# Designing an antibody Fv against a Bacteroidota hydrolase

An arginine projects from the β-strands of this Bacteroidota hydrolase, sharing the site with hydrophobic side chains and polar amides. The binder is an antibody Fv. All structures and binding outcomes here are computed, not measured.

Target: MILIGPKIDLTFTRSLFLSTLIQYNNQINNINMNVRFQWRFAPASDLFIVYTDNYYADLLRSKGSALVLKATYWLNL

Starting design: VH: QVQLVESGGGLVQPGGSLRLSCAASGLTISSDDMNWVRQAPGKGLEWVSVIWVGGPIFYADSVKGRFTISRHNSKNTLYLEMNSLRPEDTAVYYCARTPLYSPTVMDVWGQGTTVTVSS VL: DIQLTQSPSSLSASVGDRVTITCQASQDIDDYLNWYQQKPGKAPKLLIYDATTLQTGVPSRFSASGSGTDFTFTISSLQPEDIATYYCQHINFFGDFTATFGGGTKVEIK

Structure prediction before any mutation:
């Protein structure tokens, strides 16, 4: 099994980071591009964004993409 | 109600293979990061592998090249295919969720399935 | 690689006692440390995340503090149902993803 991928991580604070990964996986004939953004703007409260795109590794044809956006806010009532 | 249920454990000889399953209910397996964690008899917890939302995969060094994590989205099931098994792979295997909204925790765990690697 | 060292490996205390467990990381991990409870024969259960934050439904007698490399977990008044092994854990999602558990602390009633 081969998992190979360049990864770039930008950490502005412990609560704010961006990660970009391109990962090749020969077992499933796949190249993935994954971008993760996280901002913890208050205790237990986050903005989280994931963009992902997948390609057949041998054809470089898109299998599909997804954008996930999730925000949580902890209410201490 | 969120639930993870592992299955597929058993007794296998060294060099053998086994596939574990983790069936999810109350959550969509493709919407969160999913982990395998193991615990050898009388020992502590050891992380094995994760599959991220979107497909990126990471393994502990001790299993890299021998184990394969995957999931089947329509069956809502996580898998761990274990090959070239060794006696030190003997453990209870748990699946655990890392929610996308809190990527630093494992908040939901299954009950575990036991793998015994013995001649 | 980040290592987590828990102390003590086991302890025995009376009902009502204050119990303190420590976890030391081999390098600065900010506040990315969690605490889990594992009762005999059961799966681990998340109690505290991000060093100090109580998971929903966890009794207030459980608390934790620390940042950087030194972390402390406290049971203010030990109850019989608190007999378990407690684990600290760190998830590093920068670089190569890894998750690391401490060695565990077994808590018993004397």

Numbering is sequential along each chain. That arginine is target R36, initially paired with heavy-chain D33. Each trial is built on, and compared with, the best design so far.

## Trial 1: heavy-chain V53D + light-chain Y32D

Q: Estimate whether V53D + Y32D improves, impairs or maintains binding.

A: It likely impairs binding. Heavy-chain V53 hydrogen-bonds through its backbone to target N34, and light-chain Y32 to target R14's backbone. The variant cannot be placed reliably, perhaps because the heavy-chain aspartate brings charge near hydrophobic target V68.

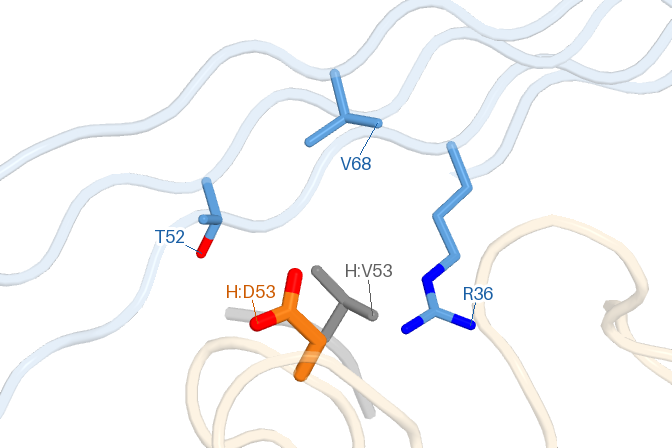
Heavy-chain V53D near target R36, T52 and V68, with the old side chain gray, the new orange and target residues blue. Throughout, dashed lines are the polar contacts of just the one model drawn; a bond that most other predictions lack is treated as absent in the text.

## Trial 2: heavy-chain Y101E + light-chain Y32R

Q: Predict the outcome of Y101E + Y32R on complex formation.

A: It is predicted to be essentially unaffected. Heavy-chain E101 still meets target K70 and T72, reaches F48 and adds a salt bridge to K70. Light-chain R32 loses the bond to target R14, possibly offsetting that gain. Neither mutation is kept.

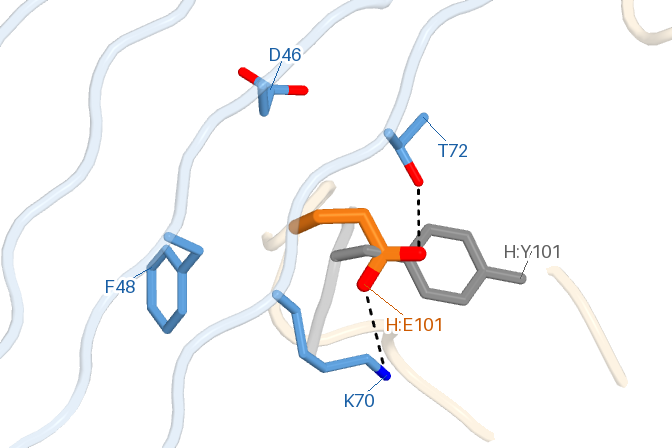
Heavy-chain Y101E with target F48, K70 and T72.

## Trial 3: heavy-chain L100I + Y101E

Q: True or false: L100I + Y101E strengthens binding.

A: False; predicted binding is essentially unchanged. Heavy-chain I100 keeps leucine's hydrophobic contact with target F48 and V50, trading V68 for K70. Heavy-chain E101 again pairs with target K70, without evident benefit. Neither is kept.

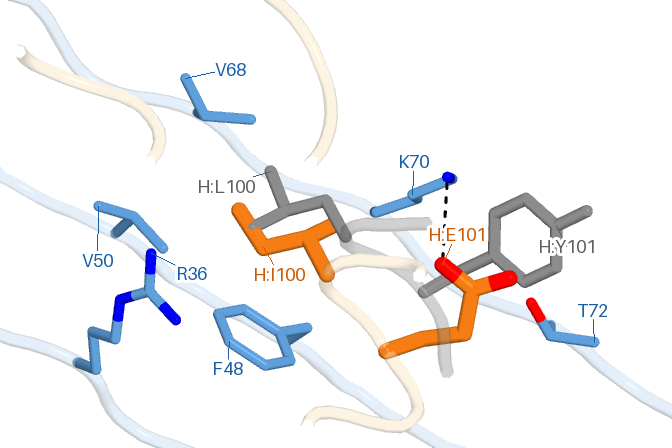
Heavy-chain L100I + Y101E with target F48, V50, V68 and K70.

## Trial 4: heavy-chain Y101H + light-chain D30S

Q: Say what Y101H + D30S does to the interaction.

A: Nothing notable; the modelled interaction holds. Heavy-chain H101 retains target K70 but releases T72. Light-chain S30 gives up the salt bridge to target R14, which seems dispensable here. The starting design stays.

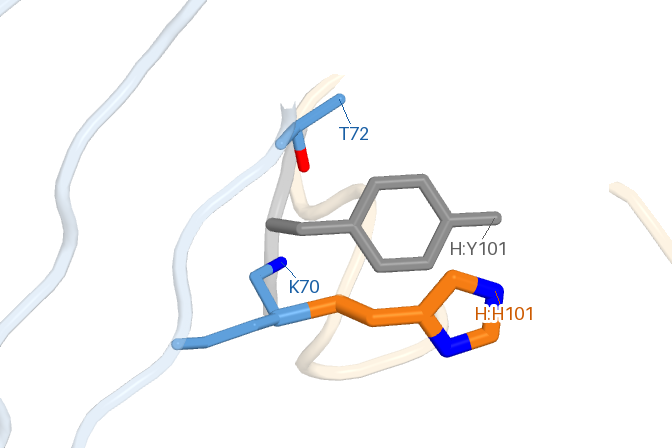
Heavy-chain Y101H with target K70 and T72.

## Trial 5: heavy-chain G54S + L100V + Y101R

Q: What does G54S + L100V + Y101R do to binding?

A: It weakens predicted binding. No dependable pose emerges. Serine may disturb heavy-chain G54's backbone bonds to target N32 and N54, valine shortens the reach toward target F48, and arginine could repel target K70.

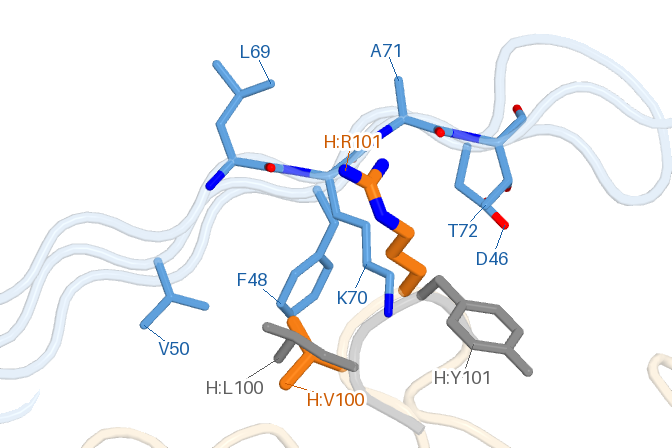
Heavy-chain L100V + Y101R, laid onto the earlier pose, near target F48, V50 and K70.

## Trial 6: heavy-chain V53I + light-chain Y32K + D50Y

Q: How would V53I + Y32K + D50Y change the interaction?

A: It would likely strengthen it, and all three carry forward. Heavy-chain I53 keeps the backbone bond to target N34, while light-chain K32 makes no lasting contact. Light-chain Y50 replaces a salt bridge to target R40 with ring contact against R40 and A44. Added nonpolar contact may help, although heavy-chain P103 leaves target Q38 and F48.

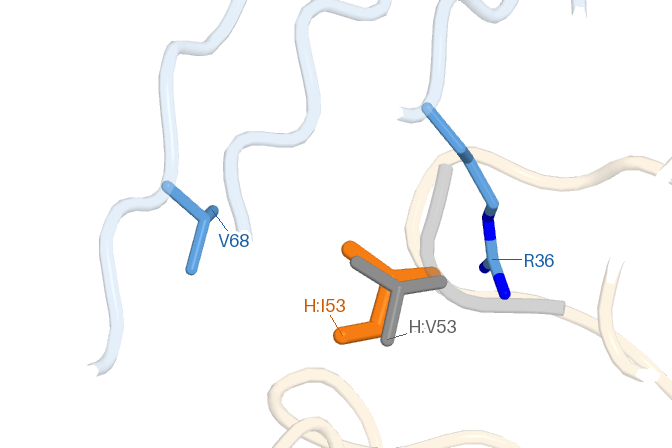
Heavy-chain V53I with target R36 and V68.

## Trial 7: heavy-chain D33W + I57W + light-chain D30E

Q: Estimate whether D33W + I57W + D30E improves, impairs or maintains binding.

A: It likely impairs binding severely, leaving the pose uncertain. Tryptophan cannot replace heavy-chain D33's salt bridge to target R36, and heavy-chain W57 may crowd target L3 and Q23. Light-chain E30 preserves the charge facing target R14, so seems less suspect.

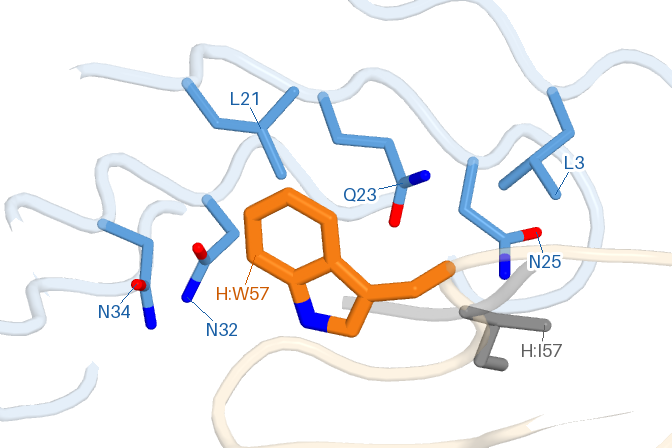
Heavy-chain I57W, laid onto the earlier pose, near target L3, L21 and Q23.

## Trial 8: heavy-chain S31L + P103A

Q: Predict the outcome of S31L + P103A on complex formation.

A: It is predicted to be strongly favoured, and both carry forward. Heavy-chain S31 only grazes target K70, whereas L31 bonds to it through the backbone. Heavy-chain A103 brushes target D46, where proline had no stable partner. Light-chain T53 and F93 gain target A44 and F17 respectively, so the loops may settle better, though neither mutation is isolated.

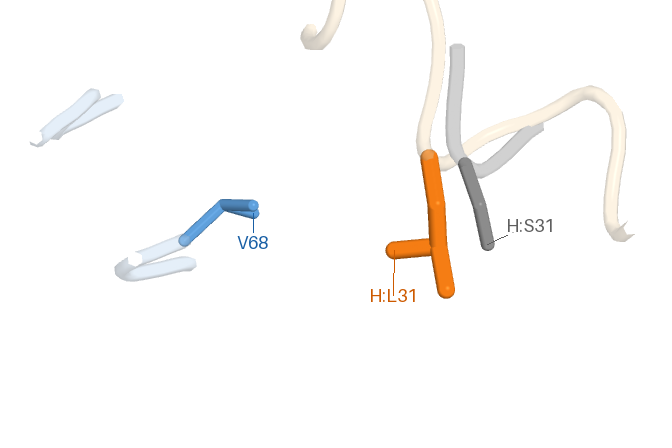
Heavy-chain S31L beside target V68.

## Trial 9: heavy-chain L100H + Y101E

Q: True or false: L100H + Y101E strengthens binding.

A: False; predicted binding gets weaker. Heavy-chain H100 keeps target F48 and adds K70, but is more polar than leucine. Heavy-chain Y101 now has backbone bonds with target T72. Glutamate loses these without pairing with K70, perhaps explaining why it seemed harmless earlier.

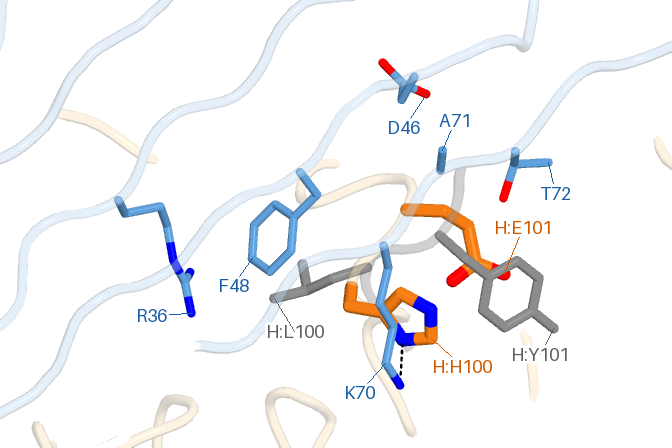
Heavy-chain L100H + Y101E with target F48, K70 and T72.

## Trial 10: heavy-chain Y101W + light-chain D31S

Q: Say what Y101W + D31S does to the interaction.

A: It greatly loosens the modelled interaction. Heavy-chain W101 lies against target K70 and T72 but loses the backbone bonds to T72. Light-chain S31 forfeits a salt bridge to target R40, and other light-chain links to target R14 and D46 disappear. These polar losses probably add up.

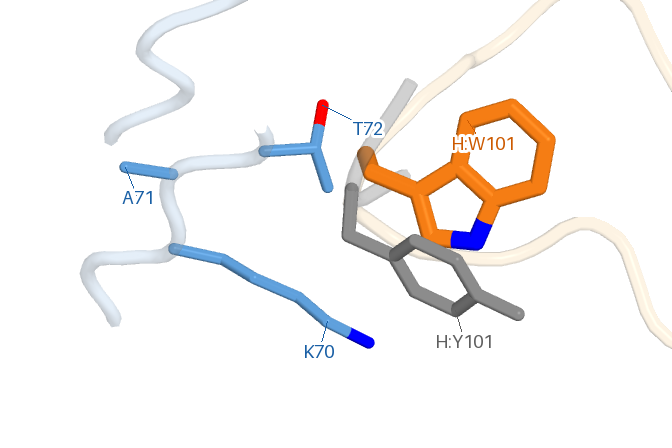
Heavy-chain Y101W with target K70, A71 and T72.

## Trial 11: heavy-chain I57L + light-chain F93I

Q: What does I57L + F93I do to binding?

A: It strengthens predicted binding, and both carry forward. Heavy-chain L57 retains target L3 and Q23, while light-chain I93 retains target K7 and F17 but drops S19. Heavy-chain L100 gains target R36, and light-chain contacts with target R14 thin out. These shifts do not clearly explain the gain.

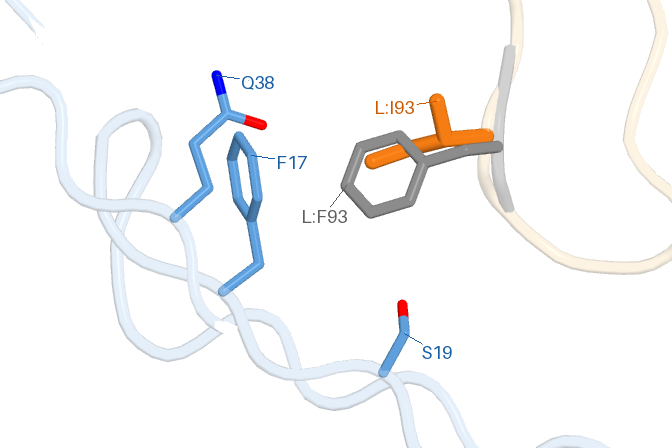
Light-chain F93I with target F17, S19 and Q38.

## Trial 12: heavy-chain D33Q + W52Y

Q: How would D33Q + W52Y change the interaction?

A: It would likely weaken it greatly. No trustworthy pose results. Heavy-chain D33 pairs with target R36, while heavy-chain W52 rests against target R36 and K7. Removing the charge and shrinking the ring plausibly undermines both holds on the arginine.

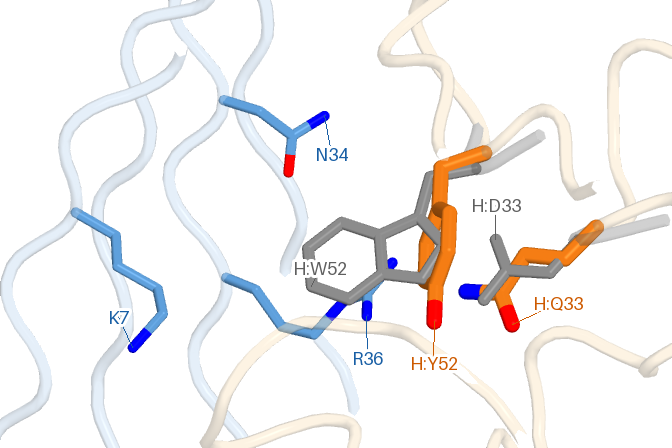
Heavy-chain D33Q + W52Y with target K7, N34 and R36.

## Trial 13: heavy-chain Y101F + S102Y

Q: Estimate whether Y101F + S102Y improves, impairs or maintains binding.

A: It likely impairs binding. Heavy-chain F101 touches target K70 and T72 without the backbone bond to T72. Heavy-chain S102 hydrogen-bonds to target D46 and A44's backbone, whereas tyrosine finds no stable partner, perhaps being too long.

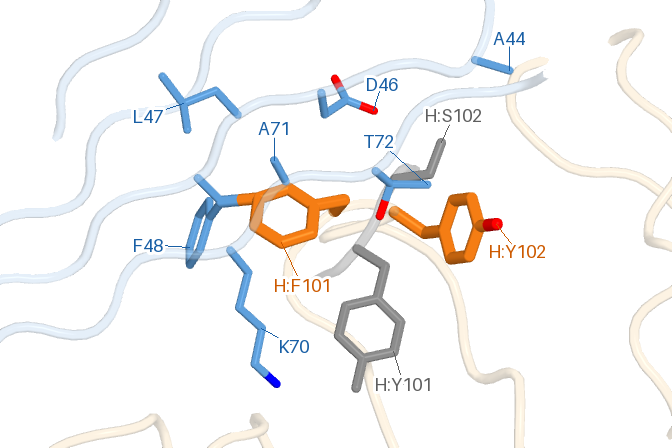
Heavy-chain Y101F + S102Y with target A44, D46, K70 and T72.

## Trial 14: heavy-chain W52Y + L100Y

Q: Predict the outcome of W52Y + L100Y on complex formation.

A: It is predicted to be strongly disfavoured. The variant has no reliable placement. Both original residues flank target R36, and heavy-chain L100 also meets target F48. A smaller ring on one side and a bulkier residue on the other may spoil that fit.

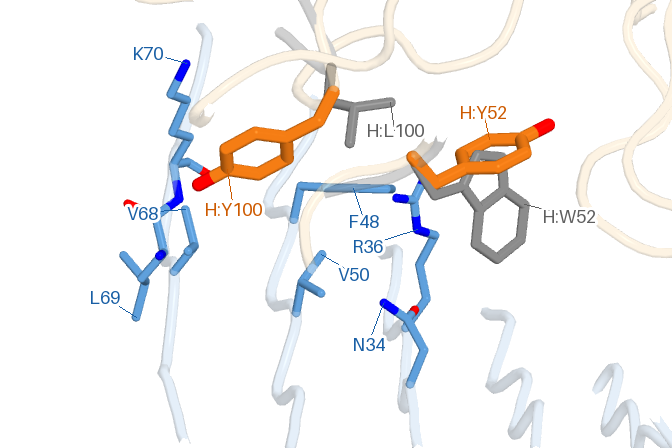
Heavy-chain W52Y + L100Y with target R36, F48 and V50.

## Trial 15: heavy-chain W52Y + L57H + light-chain Y50N

Q: True or false: W52Y + L57H + Y50N strengthens binding.

A: False; predicted binding gets much weaker. Heavy-chain Y52 leaves target K7 and scarcely reaches R36. Light-chain N50 loses target A44 and D46 and only skims R40. Heavy-chain H57 adds hydrogen bonds to target Q23 and N25, apparently too little compensation, especially as heavy-chain backbone bonds to target K70 and T72 vanish.

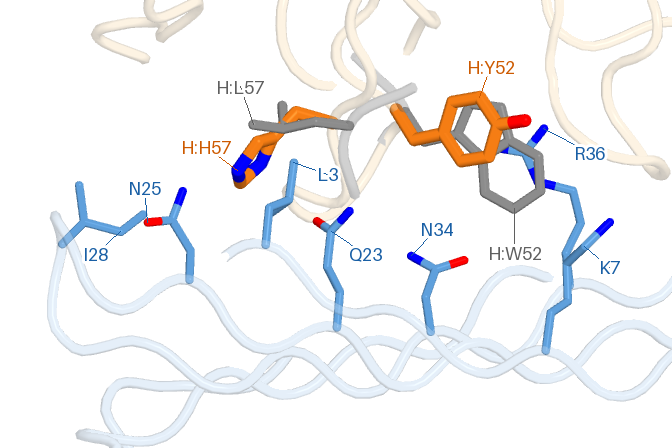
Heavy-chain W52Y + L57H with target K7, Q23, N25 and R36.

## Trial 16: heavy-chain G55T + S102H + light-chain Y49D

Q: Say what G55T + S102H + Y49D does to the interaction.

A: It greatly loosens the modelled interaction. Heavy-chain T55 reaches target N32 and N54, seemingly displacing heavy-chain G54's backbone bonds to them. Heavy-chain H102 loses serine's bonds to target A44 and D46. Light-chain D49, in the framework, gives up faint contact with target A44 and W74.

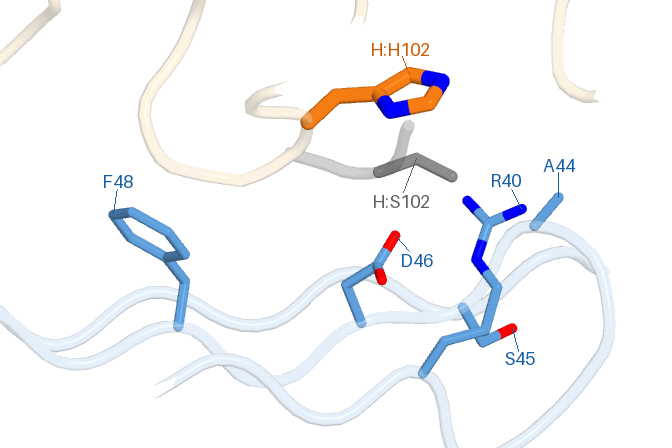
Heavy-chain S102H with target R40, A44 and D46.

## Trial 17: heavy-chain G54N + L57H

Q: What does G54N + L57H do to binding?

A: It sharply weakens predicted binding. The pose becomes uncertain, as in the trial containing G54S, suggesting that heavy-chain G54 needs glycine's compactness to approach target N32 and N54. Replacing heavy-chain L57 beside target L3 may also contribute.

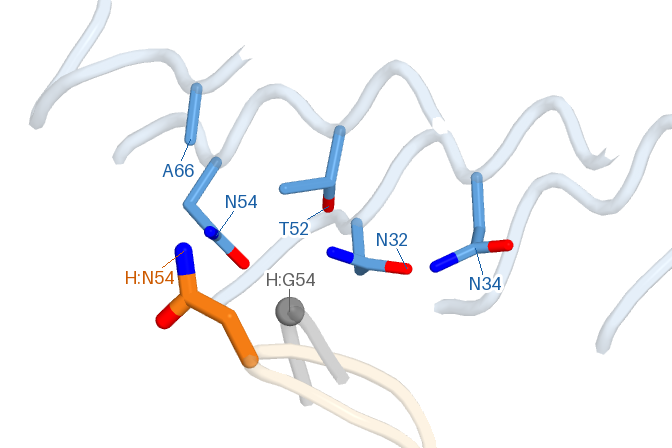
Heavy-chain G54N with target N32, N34 and N54.

## Trial 18: heavy-chain I53W + light-chain Y50W

Q: How would I53W + Y50W change the interaction?

A: It would likely weaken it greatly. Heavy-chain W53 keeps target N34 and spreads beyond V50 and V68, but heavy-chain L31 and D32 lose their bonds to target K70. Light-chain W50 retains only target R40, lacking the hydroxyl that probably bonded to D46. Extra bulk seems to displace useful contacts.

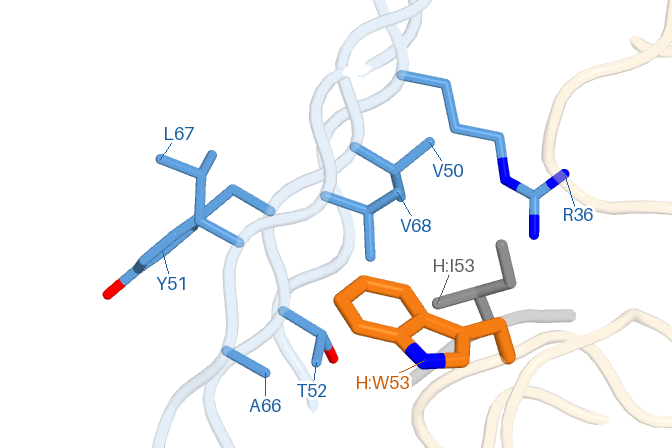
Heavy-chain I53W with target V50, T52, A66 and V68.

## The resulting design

The overall best comes from trial 11 and is predicted to bind far better than the start, with a confidently modelled interface. It carries heavy-chain S31L + V53I + I57L + P103A and light-chain Y32K + D50Y + F93I.

Final design: VH: QVQLVESGGGLVQPGGSLRLSCAASGLTISLDDMNWVRQAPGKGLEWVSVIWIGGPLFYADSVKGRFTISRHNSKNTLYLEMNSLRPEDTAVYYCARTPLYSATVMDVWGQGTTVTVSS VL: DIQLTQSPSSLSASVGDRVTITCQASQDIDDKLNWYQQKPGKAPKLLIYYATTLQTGVPSRFSASGSGTDFTFTISSLQPEDIATYYCQHINIFGDFTATFGGGTKVEIK

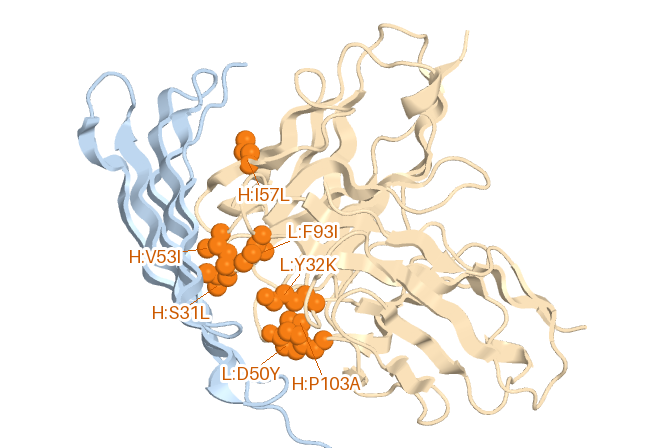
The whole final complex, with the target pale blue, the binder pale orange and changed side chains as orange spheres.

## What this target wants

Because mutations came in groups, single-position preferences are inferences. Around target R36, the predictions favour an acid at heavy-chain 33, tryptophan at 52 and leucine or a similar side chain at 100. They favour medium aliphatic residues at heavy-chain 53 and 57, against target V50, V68 and L3, and glycine at 54 and 55 beside the target's asparagines.

Target K70 and T72 are held by heavy-chain L31, D32, P99 and Y101, largely through backbone bonds. Target A44, D46 and R40 suit small, polar heavy-chain S102, aromatic light-chain Y50 and acidic light-chain D31. Hydrophobic light-chain I93 and F94 cover target F17.

The predictions argue against shrinking heavy-chain W52, uncharging heavy-chain D33, and enlarging heavy-chain G54, I53 or S102. New contacts appear to be a poor trade when they cost established hydrogen bonds.